Engineer: The target is a BppU N-terminal domain-containing protein from Streptosporangiaceae, possibly one domain of it: MAGIYRLKIDQGSTVKRALRWLRNGVPVDLTGAKARMEIRTSAGGTLLHRLDTINGGLVLGGTDGTIQILIPAAASTAWGTLQGVYDLEVIFPDETVTRLIQGTVAISAEVTTGE

The starting nanobody, numbered sequentially along its chain, is: QVKLEESGGGLVQAGGSLRLSCAASERLSDNSRMAWFRQAPGAEREFVAVIFWIFGETYYADSVKGRFTISRDNAKVTVYLQMNNLKREDTAVYFCAVEMLIILSNDFDFHDYWGQGTQVTVSS

The predicted pose of the binder on its target:
Amino acid sequence: MAGIYRLKIDQGSTVKRALRWLRNGVPVDLTGAKARMEIRTSAGGTLLHRLDTINGGLVLGGTDGTIQILIPAAASTAWGTLQGVYDLEVIFPDETVTRLIQGTVAISAEVTTGE
Amino acid sequence: QVKLEESGGGLVQAGGSLRLSCAASERLSDNSRMAWFRQAPGAEREFVAVIFWIFGETYYADSVKGRFTISRDNAKVTVYLQMNNLKREDTAVYFCAVEMLIILSNDFDFHDYWGQGTQVTVSS
Repeated sequence: MAGIYRLKIDQGSTVKRALRWLRNGVPVDLTGAKARMEIRTSAGGTLLHRLDTINGGLVLGGTDGTIQILIPAAASTAWGTLQGVYDLEVIFPDETVTRLIQGTVAISAEVTTGE
Repeated sequence: QVKLEESGGGLVQAGGSLRLSCAASERLSDNSRMAWFRQAPGAEREFVAVIFWIFGETYYADSVKGRFTISRDNAKVTVYLQMNNLKREDTAVYFCAVEMLIILSNDFDFHDYWGQGTQVTVSS
């Protein structure tokens, strides 16, 4: 079961968001874990962007229970103004996969273009 | 910190009914949801039912659809699981869980809270 959150992205801006996972008030230990997040046009649809712990789009904070979400400005510029869906999964060292959050993505068009 | 207290478990004959309750110690955020999970001996914990807090949307595992009903009382911050037509395979410890998303400026915290569980035993 995953938390539902509508993610809003301003096109052409660098996105830096931090998520902290707490279980019964205690940060979840993410040491040794991996994470992945895909943004798609629909469930099973076209992949718009992938973030993970390998490509640096997701950075885990170990015992702090944090996950930093980093989307470079160039990525959202390439998408255009889109609506999409996403989920974020954490993969623990024992191969347990937890879908932590999911929802829709709304991309706001950039008013000022720097050509 | 949210504390969850389950109650209403017990021994019941197959075909019978039970009603579980789970009370949360604090108000929940609008985007919270409360759920029931169960764990039979030697099995992994499995999803049973969920209710989204603000609008009351519900979802059920296929194994319980038509027999179980999840509902809530917003004022008491309490979720209920009405279990009808109970079968032997429904025997398990039933756990209440809450998921909350707390939004902080540009960041957010995701909390999950779990109760201690209440035993449901269905006899033939």

Analyst: All structures and effects on binding here come from computer prediction, not laboratory measurement.

Engineer: Is D109W likely to be harmful to binding?

Analyst: Yes, likely very harmful. In the binder's CDR3, Asp109 forms a salt bridge with target Arg20 and lies against target Leu22. With tryptophan, the complex cannot be modelled reliably. Losing the negative charge and adding a bulky ring could both contribute.

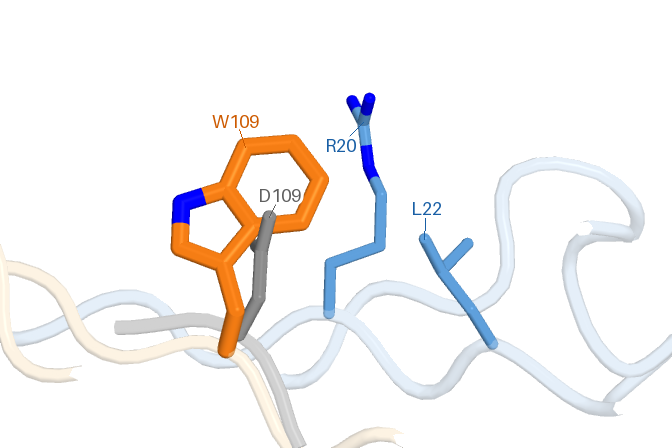
D109W beside target Arg20 and Leu22, with the old side chain gray, the new one orange and target residues blue. The close-ups each come from a single predicted structure, whose polar contacts are dashed; the description keeps to bonds found in a majority of the models.

Engineer: Can you tell me whether A35I improves or worsens binding?

Analyst: Neither; it is predicted to be about neutral. Alanine and isoleucine at this CDR1 position both touch target Met1. The binder's Arg33 gains a hydrogen bond to that methionine's backbone, while its Phe37 loses contact with it. The changes may offset each other, and Ala35 stays.

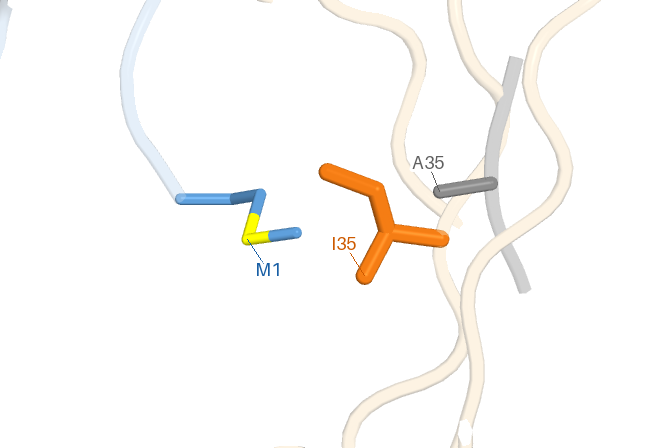
A35I beside target Met1.

Engineer: Would the D112K variant outcompete the running best for the target?

Analyst: No, it is predicted to lose heavily. Asp112 in CDR3 makes a salt bridge with target Arg23, a hydrogen bond to target Trp21, and backbone bonds with target Leu22 and Asn24. Lysine leaves the binder without a dependable placement, plausibly because it brings positive charge toward an arginine.

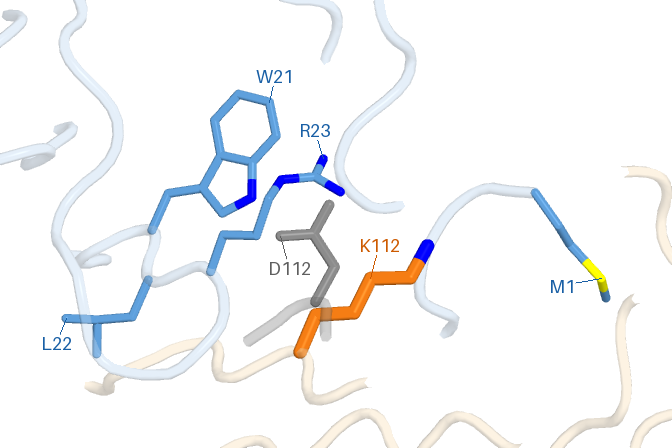
D112K with target Trp21, Leu22 and Arg23.

Engineer: Does the D109I/F110I variant bind less or more avidly than the running best?

Analyst: Less avidly, by prediction. Asp109 pairs with target Arg20, while its neighbor Phe110 rests against target Gly3, Trp21 and Leu100 and makes backbone hydrogen bonds with target Arg20 and Leu22. The variant's position is uncertain. Isoleucine cannot supply the salt bridge, but this result alone cannot separate the mutations.

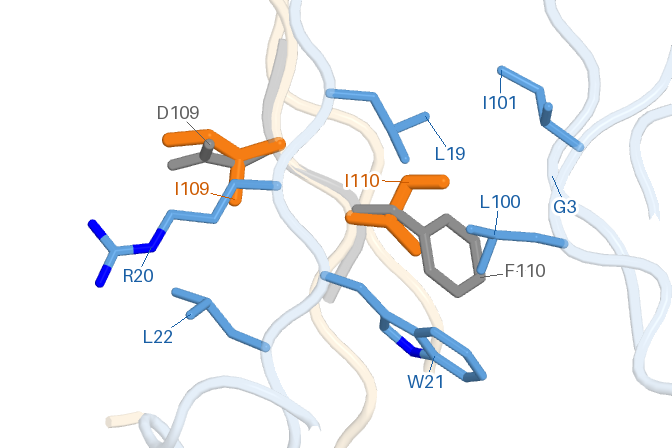
D109I/F110I with target Arg20, Trp21, Leu22 and Leu100.

Engineer: Predict the consequence of D109S for target engagement.

Analyst: Probably weaker engagement. Serine still touches target Arg20 but gives up aspartate's salt bridge and its contact with target Leu22. Since a small polar residue also falls short, bulk is unlikely to be the only problem here.

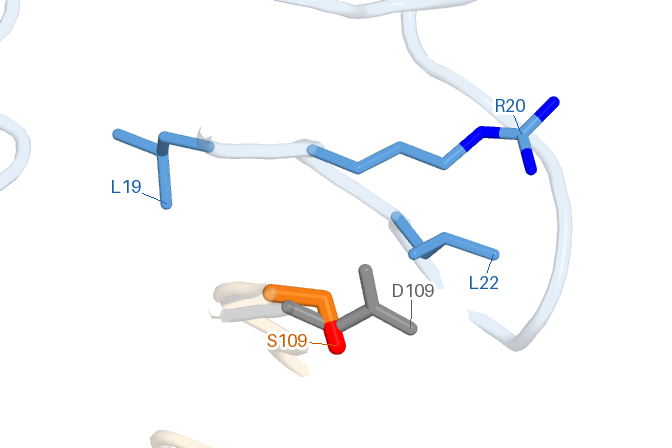
D109S with target Leu19, Arg20 and Leu22.

Engineer: Would ordering H111Y give me a better binder than I have now?

Analyst: No, a much worse one is expected. His111 in CDR3 sits against target Leu22, and tyrosine yields no trustworthy arrangement of the complex. The larger ring may fit poorly, though that modest contact does not explain so large a loss.

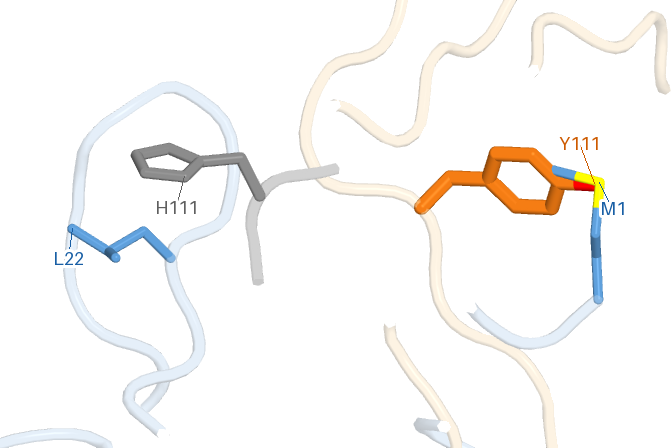
H111Y overlaid on the earlier design's pose, with target Met1 and Leu22.

Engineer: Is F52Y likely to be harmful to binding?

Analyst: No, likely neutral. Either ring at this CDR2 position leans on target Ile4, and the added hydroxyl finds no partner on the target. The starting design remains the running best.

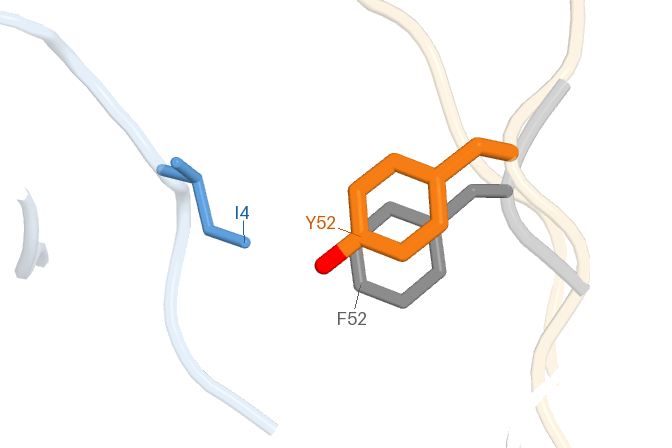
F52Y beside target Ile4.

Engineer: Does E99L/F108V improve or worsen binding?

Analyst: It improves predicted binding and becomes the running best. Both mutations are in CDR3. Leu99 keeps glutamate's contact with target Met1 but drops its hydrogen bond to the backbone of target Gly3. Val108 retains phenylalanine's packing with target Tyr5 and Leu19 and its backbone bonds with target Ala18 and Arg20, but no longer reaches target Ile101. The binder's Asp107 also loses its hydrogen bond and packing with target Ala18.

These losses do not explain a gain. Leucine may suit the nonpolar methionine, and valine favors an extended strand, but neither mutation can be credited alone.

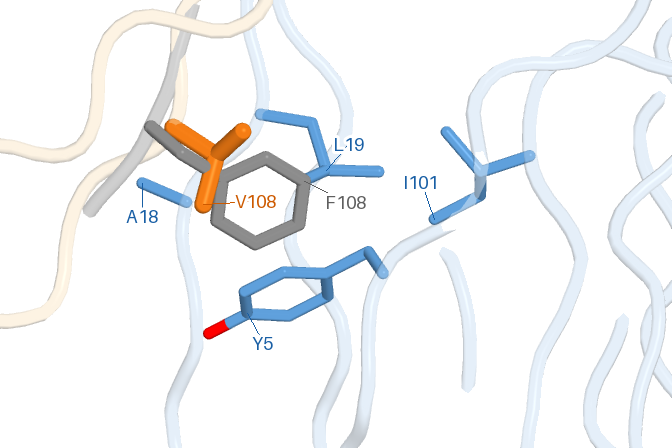
F108V with target Tyr5, Ala18, Leu19 and Ile101.

Engineer: Would the D109N variant outcompete the running best?

Analyst: No, plausibly it would lose. Asparagine keeps the contact with target Leu22 but lets go of target Arg20. The binder's Ala35 and Phe52 also lose touch with target Met1 and Ile4, respectively. Asparagine is nearly aspartate's shape without its charge, which suggests that the charge matters.

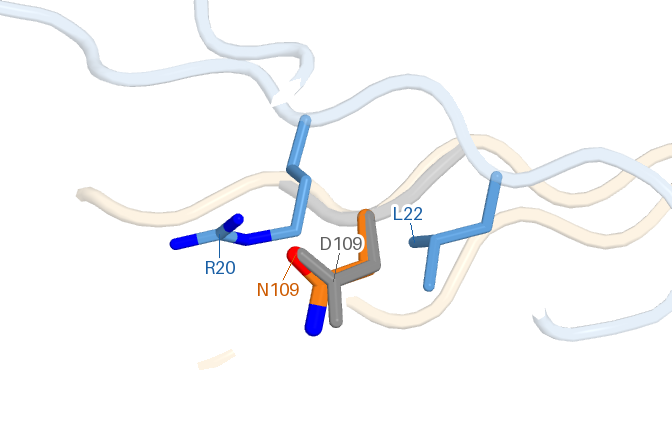
D109N with target Arg20 and Leu22.

Engineer: Does V108Q/D112F bind less or more avidly than the running best?

Analyst: Far less avidly, the prediction says, and with no clear binding position. Glutamine puts a polar group where Val108 met target Tyr5 and Leu19, and phenylalanine removes Asp112's charge pairing with target Arg23. Either or both could be responsible.

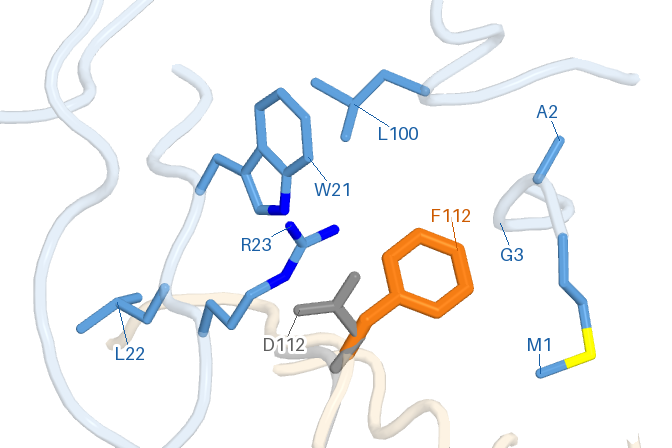
D112F overlaid on the earlier design's pose, with target Trp21, Leu22 and Arg23.

Engineer: Predict the consequence of L99Y/D112I for target engagement.

Analyst: Probably much weaker engagement, and the variant cannot be placed with confidence. Tyrosine adds bulk where Leu99 touched target Met1, while isoleucine cannot form Asp112's salt bridge with target Arg23. Losing that aspartate again is suggestive, although the tyrosine may share the blame.

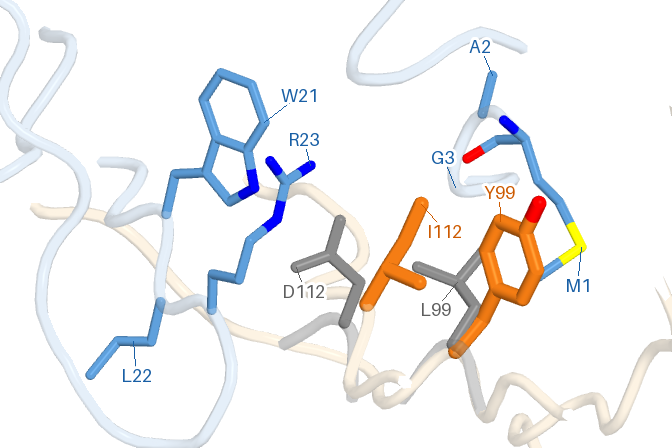
L99Y/D112I overlaid on the earlier design's pose, with target Met1, Trp21 and Arg23.

Engineer: Would ordering L101I give me a better binder?

Analyst: No, it is predicted to be far worse. The binder's Leu101, in CDR3, only grazes target Ile4 and Tyr5, whereas isoleucine packs against target Gly3 and Ile4. The contacts do not account for the decline. Branching next to the backbone might disturb the loop's shape.

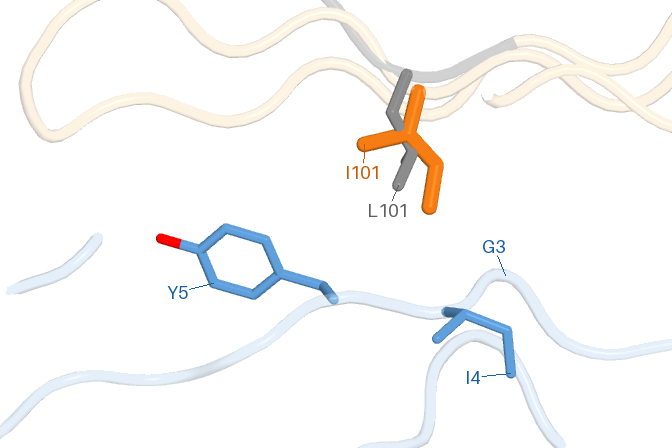
L101I with target Gly3, Ile4 and Tyr5.

Engineer: Is F110I likely to be harmful to binding?

Analyst: No, likely beneficial, and it is carried forward. Phe110 touched target Gly3, Trp21 and Leu100. Isoleucine keeps Leu100 and trades the others for target Leu19 and Ile101, preserving the backbone bonds with target Arg20 and Leu22. A branched aliphatic chain may nest better in this hydrophobic patch. That casts suspicion on D109I in the earlier pair, though the surrounding sequence has since changed.

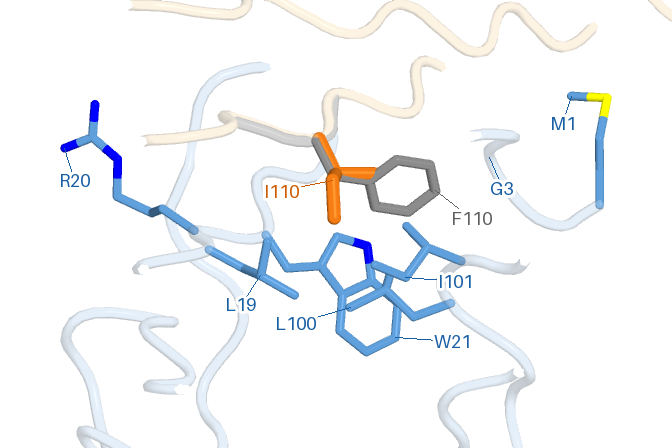
F110I with target Leu19, Trp21, Leu100 and Ile101.

Engineer: Can you tell me whether D107G improves or worsens binding?

Analyst: It improves it, by prediction, giving a new running best. Asp107 in CDR3 only brushed target Ala18, and glycine sits lightly near target Tyr5, Arg17 and Ala18. The binder's Asn106 gains a backbone hydrogen bond with target Ala18 while losing its packing on target Arg17, and the binder's Val108 and Ile110 ease away from target Leu19. Glycine's flexibility may let the loop extend its pairing along the target strand.

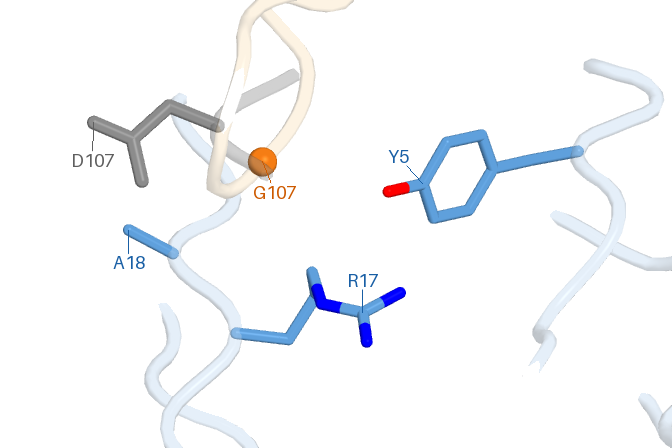
D107G with target Tyr5, Arg17 and Ala18.

Engineer: Would the D109I variant outcompete the running best?

Analyst: No, it is expected to lose by a wide margin. Asp109 still pairs with target Arg20 and touches target Leu22, whereas isoleucine leaves no credible model of the complex. Every replacement tried here removes the negative charge, the likeliest common cause.

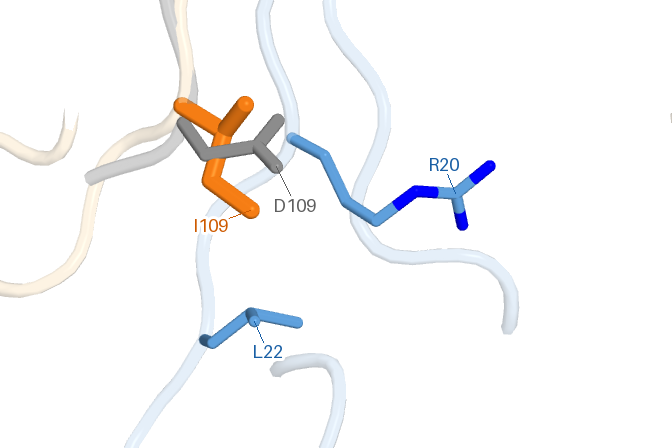
D109I with target Arg20 and Leu22.

Engineer: Does D112K, on this background, bind less or more avidly than the running best?

Analyst: Much less avidly, as modelled. Lysine keeps the backbone bonds with target Leu22 and Asn24, but loses the hydrogen bond to target Trp21 and both the packing and salt bridge with target Arg23. The binder also shifts position. Backbone pairing apparently cannot make up for the aspartate.

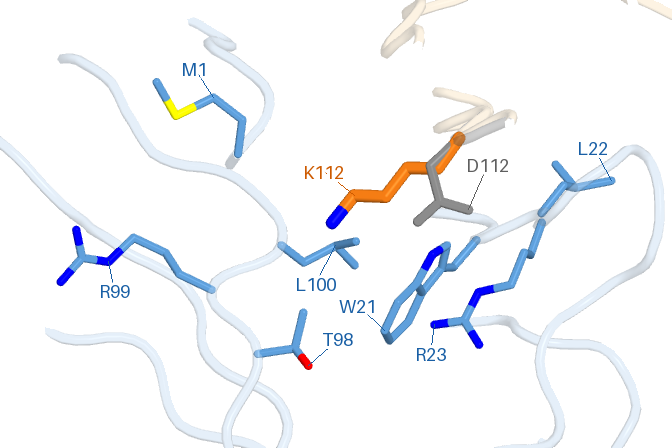
D112K with target Trp21, Leu22, Arg23 and Leu100.

Engineer: Which design comes out best?

Analyst: The one carrying E99L/D107G/F108V/F110I is predicted to bind far better than the start, with a confidently modelled interface: QVKLEESGGGLVQAGGSLRLSCAASERLSDNSRMAWFRQAPGAEREFVAVIFWIFGETYYADSVKGRFTISRDNAKVTVYLQMNNLKREDTAVYFCAVLMLIILSNGVDIHDYWGQGTQVTVSS

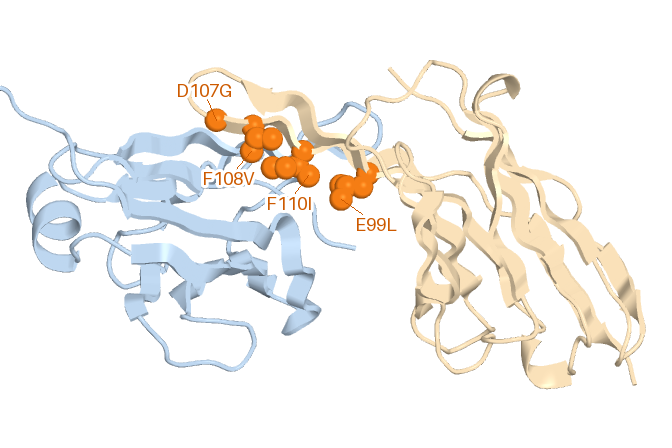
The whole final complex, target pale blue and binder pale orange, with side chains that differ from the start as orange spheres.

Engineer: What does this target want from a binder?

Analyst: The predictions favor a CDR3 that pairs backbone to backbone with the target from Ala18 to Asn24, with Asp109 and Asp112 meeting target Arg20 and Arg23. They favor aliphatic side chains for packing: Ile110 against target Leu100 and Ile101, and, supported only as a pair, Leu99 at the target's N-terminus and Val108 against target Tyr5. Glycine suits binder position 107, perhaps by helping Asn106 join the pairing.

The modelled interface is indifferent to isoleucine at binder position 35 or tyrosine at 52. The changes it suggests avoiding are tyrosine for the binder's His111, isoleucine for its Leu101, and above all any loss or reversal of charge at Asp109 and Asp112.